The target is an Lrp/AsnC family transcriptional regulator from Candidatus Coatesbacteria.

Target sequence: MRAYVLIEVESGKVEGVFQSLKNIKEVERVDALLGPFDLIVFLEAEPYNIGSIVLNNIQSIDGVKKTTTCNVIKIRE

Starting binder: SEFTLEEVLDIAERNEDLSEVIAEDGDYEVYIVEVDAEELGLDDDDDELLLAIEISKDENGNKVVDVAAAPAS

Backbone model:
Amino acid sequence: MRAYVLIEVESGKVEGVFQSLKNIKEVERVDALLGPFDLIVFLEAEPYNIGSIVLNNIQSIDGVKKTTTCNVIKIRE
Amino acid sequence: SEFTLEEVLDIAERNEDLSEVIAEDGDYEVYIVEVDAEELGLDDDDDELLLAIEISKDENGNKVVDVAAAPAS
């Protein structure tokens, strides 16, 4: 299952957080954003693991201020 | 809470982006937009949601749209 995690990072720590995120197995991609969020993480993991990955592996990184997890919604047609 | 592809794209076009992905290769786009939950057919608690709308292509070149949502805080 895909999930998107929007990350706000402490000033001056974006590059360090970016590199740490790339070491997480379930992280498919990390990109920088312009706007109120600094990074977006593309997760590919089992739904029941998404929360623990965010809590234990992402929020624990030095420099992460806040995370916002976007969960997939159904598209019909 | 099911949506057609056209409804999602209309929502994306109507709302100004909060953020857009800076992709090195340009092989996908992700738009982060803030929307009223009512536009998605959810409860009328006047809560706003963040939508992440990823537009990419599959291995055959067909357009794929993935949509995810989070509470706007």

All structures and binding effects here are a prediction model's presumably reasonable guesses, not measurements.

## Trial 1

Q: Binder loop residue I22 has no steady partner, while Y28 touches target R29 and F42 and hydrogen-bonds to D31. What affinity change is expected from I22F and Y28A?

A: None to speak of, so the starting binder remains the baseline. F22's backbone bonds to target R29, which A28 only grazes. The swaps may offset each other.

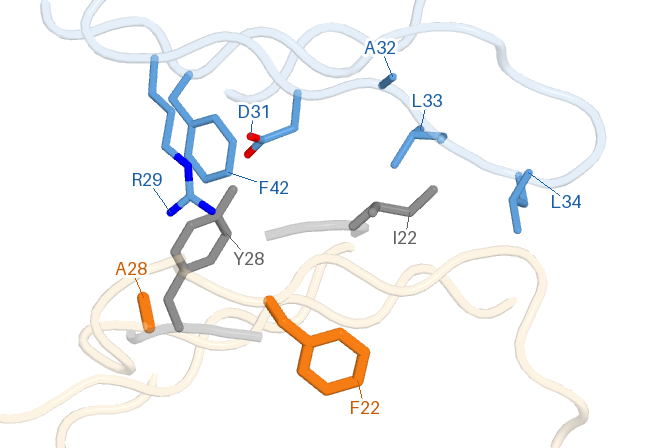
I22F and Y28A, with old side chains gray, new ones orange, and target residues, including R29 and F42, blue. Here and below, any dashes link polar atoms that lie close in one sampled model; the text goes by what most predictions agree on, which may be fewer bonds.

## Trial 2

Q: Binder loop residue E2 touches target R76, while F3 touches target I73 and bonds to R76's backbone. How does E2D with F3Y compare with the baseline?

A: Predicted affinity matches closely, and neither swap is kept. Both contacts with target R76 survive, which perhaps suffices, although Y3 leaves I73.

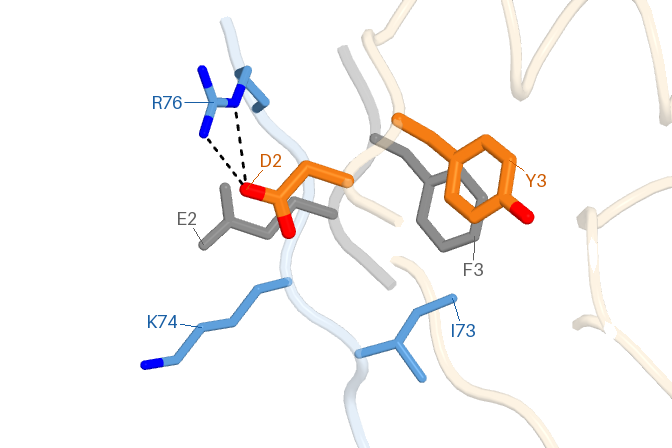
E2D and F3Y beside target I73 and R76.

## Trial 3

Q: On binder strand 4, D66 grazes target R2 and Y4, and A69 pairs backbones with target N71. Is the variant with D66E and A69L expected to bind more or less tightly than the baseline?

A: More tightly, as modelled, and it becomes the baseline. E66 lies against target Y4 and V72, while L69 keeps the pairing and reaches target I73. Longer side chains probably fill out the interface.

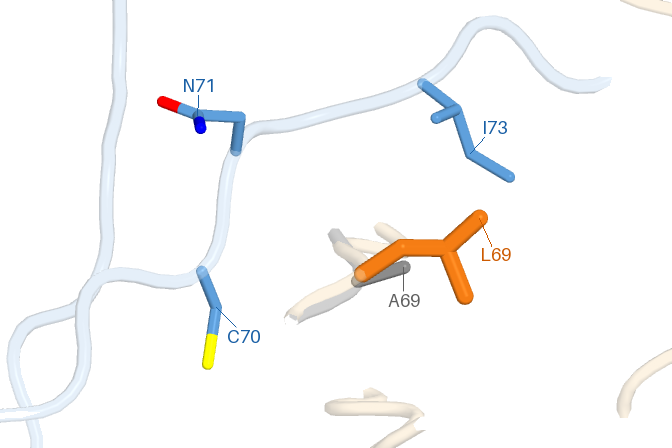
A69L beside target N71 and I73.

## Trial 4

Q: Binder E2 grazes target K74 and R76, and V21 (strand 1) touches target D31 and L33. Binder E54 (strand 3) salt-bridges target R2, hydrogen-bonds to Y4 and touches F42. What should E2D, V21K and E54L do to affinity?

A: Little is predicted to change, so the baseline stays. D2 touches target R76, K21 sits by target D31 and the like-charged R29, and L54 keeps only the aromatic contacts. Gains and losses may cancel.

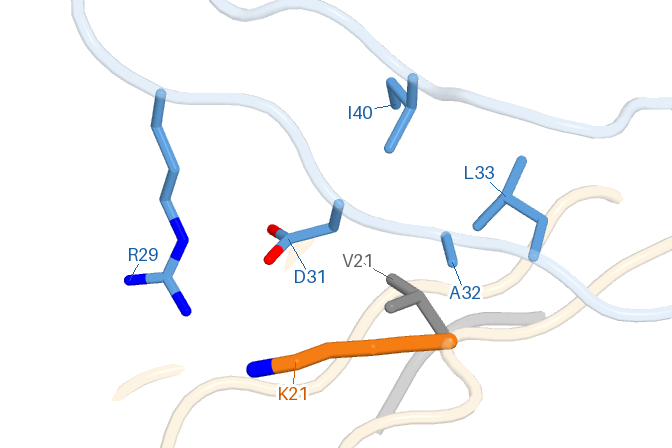
V21K beside target R29, D31 and L33.

## Trial 5

Q: Binder E54 engages target R2, Y4 and F42, and A70 (strand 4) rests on target C70. How does E54L with A70T compare?

A: It falls short of the baseline's predicted affinity. Binder E66 takes over the polar bonds L54 cannot make, while T70 only skims target T68 to C70. Since E54L was tolerated in trial 4, branched threonine may be the poorer fit.

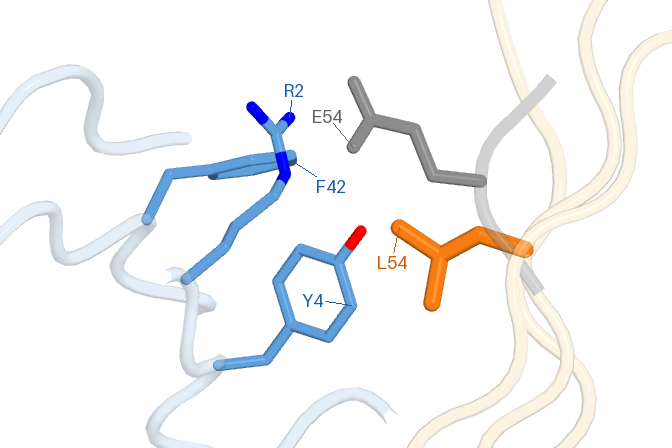
E54L beside target R2, Y4 and F42.

## Trial 6

Q: Binder L18 (strand 1) brushes target L34 to F37, and A68 (strand 4) nestles among target Y4, C70, N71 and V72. Do L18Q and A68F help or hurt?

A: Predicted binding drops sharply, and the binder cannot be placed reliably. A phenyl ring plausibly overfills alanine's niche, though L18Q may contribute.

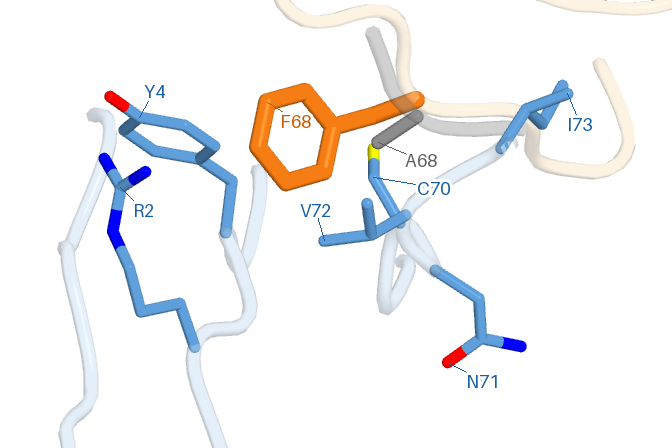
A68F beside target Y4, C70 and V72.

## Trial 7

Q: Binder E2 grazes target K74 and R76, and Y28 hydrogen-bonds to target R29 and D31. Binder V67 (strand 4) pairs with target I73 and touches I75. What is expected from E2D, Y28E and V67L?

A: A decrease in predicted affinity. E28 salt-bridges target R29 but gives up D31 and F42, while D2 and L67 keep their predecessors' contacts. No single cause stands out.

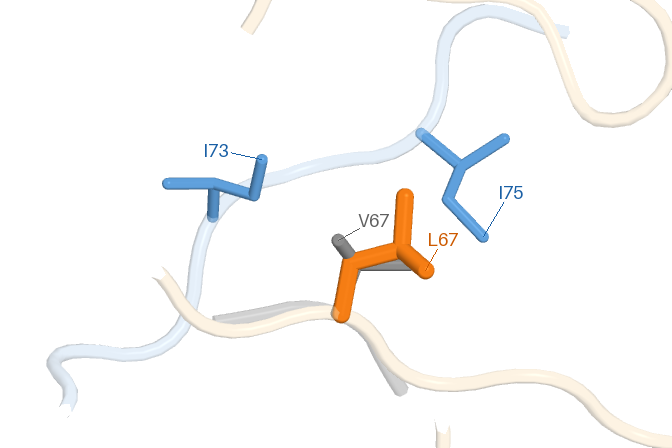
V67L beside target I73 and I75.

## Trial 8

Q: Binder V21 touches target D31 and L33, and Y28 engages target R29, D31 and F42. How does V21K with Y28E compare?

A: It outperforms the baseline in the prediction and replaces it. K21 salt-bridges target D31, and E28 target R29. Each swap appeared earlier without a gain, so they may cooperate, with E28 easing repulsion between K21 and R29, or their earlier companions may have masked a benefit.

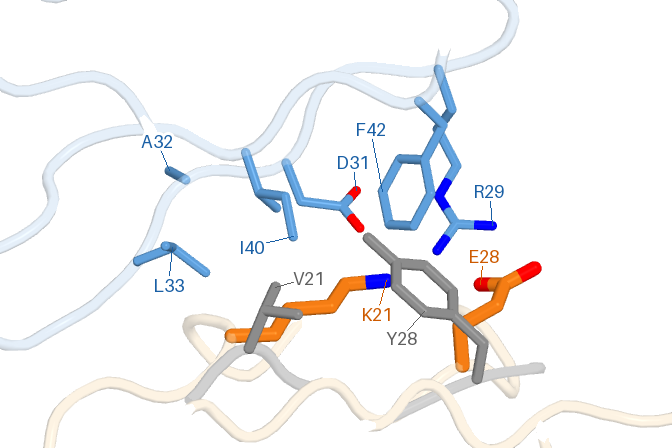
V21K and Y28E beside target R29 and D31.

## Trial 9

Q: Binder S19 (strand 1) hydrogen-bonds to the target backbone at L34 and F37, and L50 (strand 3) touches that same F37. Does the variant with S19D and L50M bind the target better or worse than the baseline?

A: Far worse, as computed. D19 bonds to target G35 and F37, and M50 extends to target L6 and T68. Burying a charge against this loop may be costly, but the swaps are not separated.

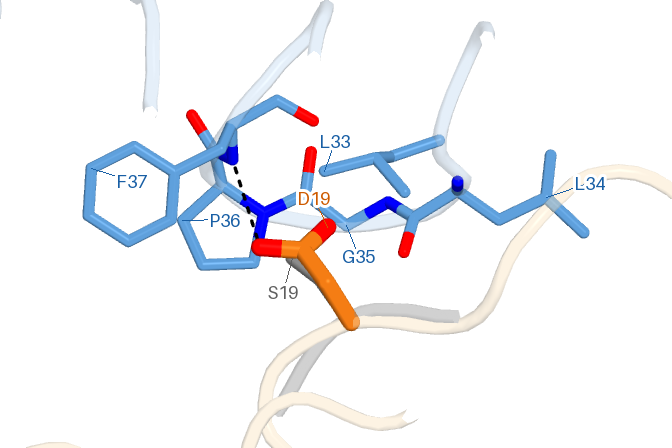
S19D beside target L33 through F37.

## Trial 10

Q: Binder F3 contacts target I73 and R76, and the backbone of terminal S73 bonds to target K66. What change is expected from F3Y and S73V?

A: Lower predicted affinity. Y3 keeps both contacts, but V73 loses the bond and binder V8 leaves target I75. F3Y was tolerated earlier, which casts suspicion on S73V.

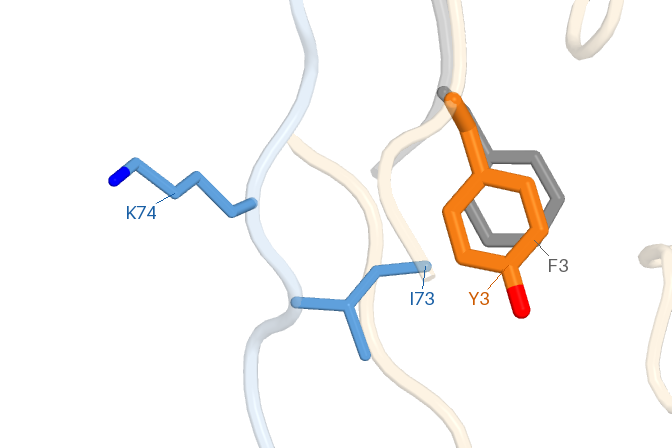
F3Y beside target I73 and K74.

## Trial 11

Q: Binder E2 now salt-bridges target R76, S19 bonds to target L34 and F37, and I22 lies along target A32 to L34. How do E2L, S19G and I22F fare together?

A: Predicted affinity falls far short of the baseline. F22 preserves isoleucine's contacts, but L2 and G19 hardly reach the target, so their lost polar bonds are the likelier cause.

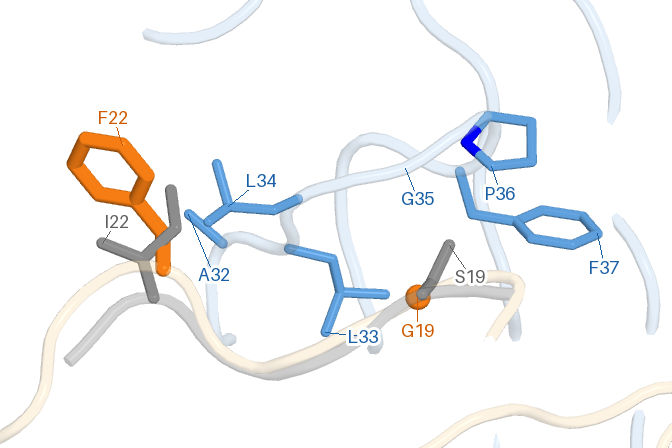
S19G and I22F beside target A32 through F37.

## Trial 12

Q: Binder F3 and V67 both touch target I73, and bond to the target backbone at R76 and I73 respectively. Do F3L and V67L strengthen or weaken binding?

A: They greatly weaken predicted binding, leaving no trustworthy bound arrangement. Reshaping both side chains around target I73 may disturb the backbone pairing.

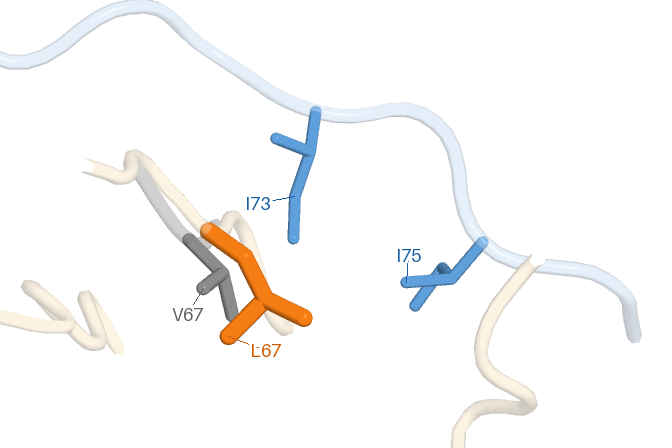
V67L beside target I73 and I75.

## Trial 13

Q: Binder E2 salt-bridges target R76, L5 (helix 1) bonds to that residue's backbone, and I32 (strand 2) touches target L6 and F37. What is expected from E2D, L5K and I32V?

A: An increase in predicted affinity, and all three enter the baseline. K5 keeps the backbone bond and adds a salt bridge to target E77, V32 retains both contacts, and D2 touches R76 without bridging. The new charge pair is a plausible cause, though not isolated.

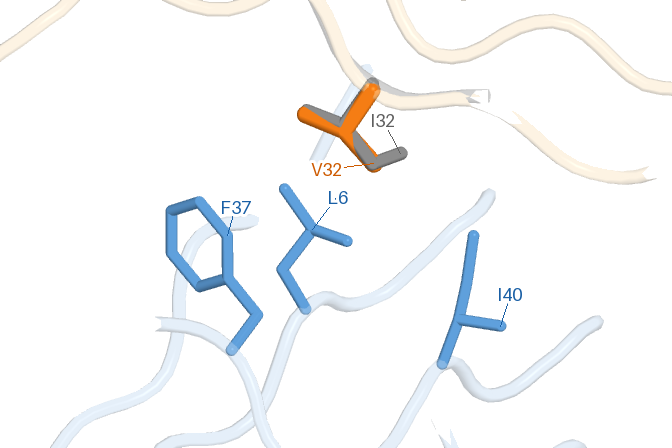
I32V beside target L6, F37 and I40.

## Trial 14

Q: Binder K5 holds target R76 and E77, and V67 pairs with target I73. How does K5V with V67L compare?

A: It falls far below the baseline in predicted affinity, with no dependable placement. Valine cannot form the salt bridge, and V67L's presence in yet another losing variant suggests this strand prefers its β-branched residue.

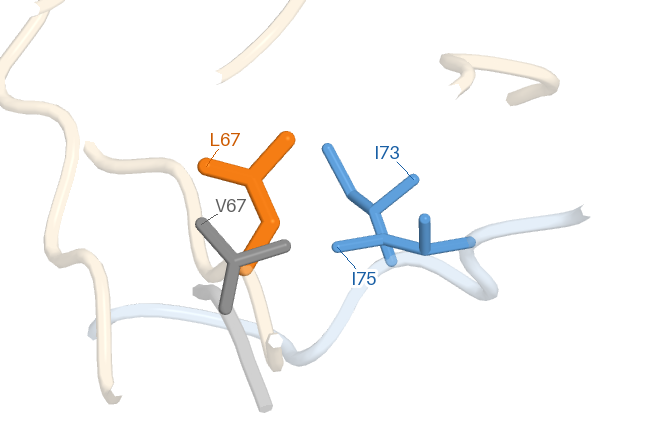
V67L beside target I73 and I75.

## Trial 15

Q: Binder K5 bridges to target E77, while L69 pairs with target N71 and touches I73. Does binding improve or drop with K5M and L69F?

A: It drops steeply in the model, which finds no convincing complex. Losing the charge, crowding the strand with a ring, or both could be responsible.

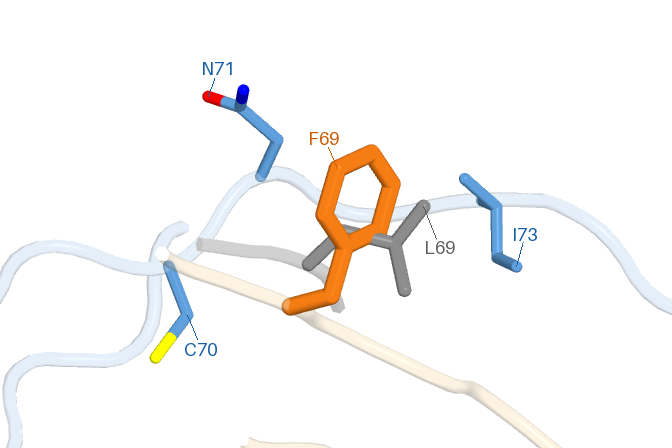
L69F beside target N71 and I73.

## Trial 16

Q: Binder loop residue E24 has no lasting contact, and V30 (strand 2) touches target I40. What should E24I and V30I do to affinity?

A: A large decrease is predicted. I24 reaches target R29 and I30 adds target F42, but binder S19 loses target L33 and F37. The new packing may shift the binder away from that loop.

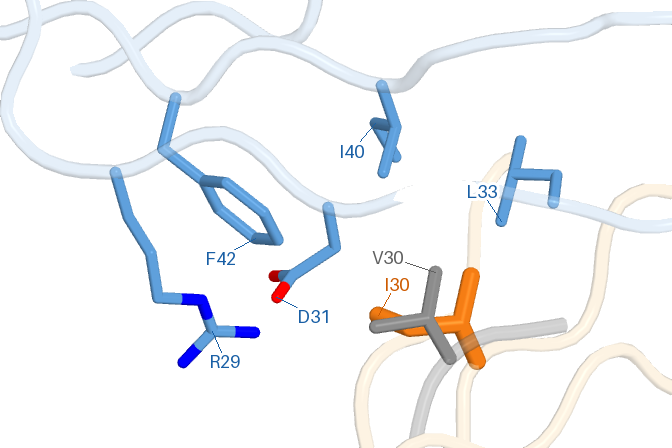
V30I beside target I40 and F42.

## Trial 17

Q: Binder K21 salt-bridges target D31, and L50 touches target F37. How does K21L with L50M compare?

A: Its computed affinity trails the baseline badly. M50 still meets F37, but L21 merely brushes target L33. The lost salt bridge is a likely cause, though L50M also featured in trial 9's large drop.

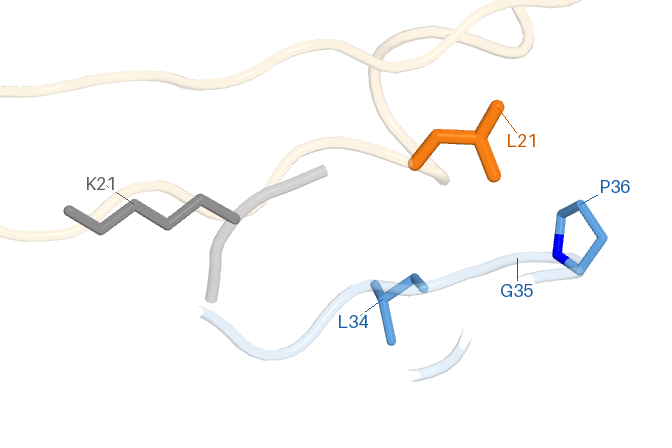
K21L near target L34, G35 and P36, with the old binder laid onto the new pose.

## Trial 18

Q: Binder A52 (strand 3) touches target Y4, E54 salt-bridges target R2 and R29, and L69 contacts target N71 and I73. Do A52L, E54D and L69K help or hurt?

A: Modelled binding drops. L52 adds target L6 and C70, and K69 keeps leucine's contacts. D54 hydrogen-bonds to Y4 but bridges neither arginine, probably because it is too short.

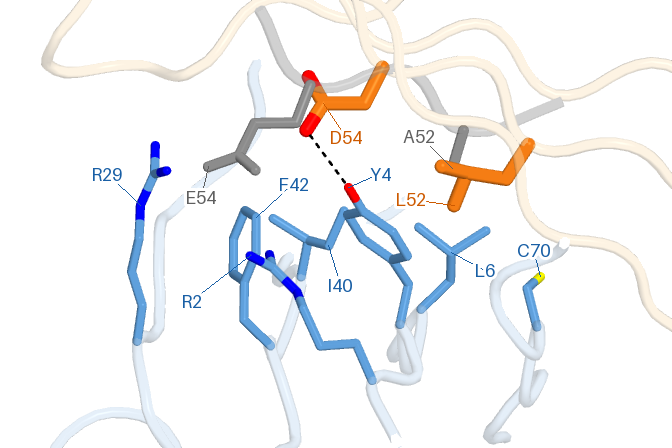
A52L and E54D beside target R2, Y4, L6 and R29.

## Trial 19

Q: Binder I22 pairs with target A32 and touches L33 and L34, while A70 rests on target C70. What is expected from I22V and A70R?

A: A steep fall in predicted affinity, with the binder's position uncertain. Arginine may be too bulky, in line with A70T, though trimming I22 could also matter.

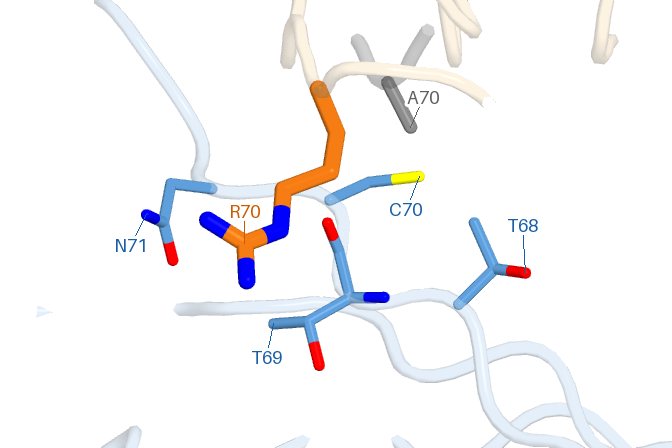
A70R beside target T68 through N71.

## The overall best

The trial 13 design carries E2D, L5K, V21K, Y28E, I32V, D66E and A69L. It is predicted to bind far better than the start, with a confidently modelled interface.

Final sequence: SDFTKEEVLDIAERNEDLSEKIAEDGDEEVYVVEVDAEELGLDDDDDELLLAIEISKDENGNKVVEVALAPAS

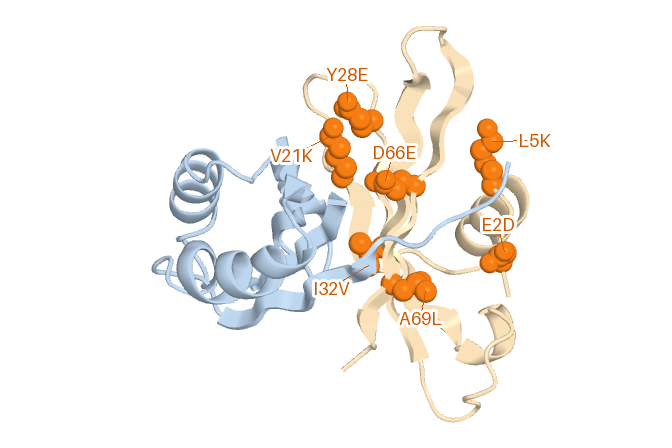
The final complex, with the target pale blue, the binder pale orange and side chains changed from the start as orange spheres.

## What this target wants

The predictions favor a binder strand paired with target N71 and I73, carrying glutamate at 66, valine at 67, leucine at 69 and small alanines at 68 and 70. Around it, they favor long, complementary charges: binder K5 for target E77, K21 for target D31 alongside E28 near target R29, and E54 for target R2 and R29.

They also favor keeping binder S19 as a small hydrogen-bonding partner for the target's F37 loop, an aromatic residue at binder position 3, and modest hydrophobic side chains at 22, 30, 32 and 50. They argue against enlarging binder positions 67, 68 and 70 or removing the lysines at 5 and 21, though every swap was tried in combination with others.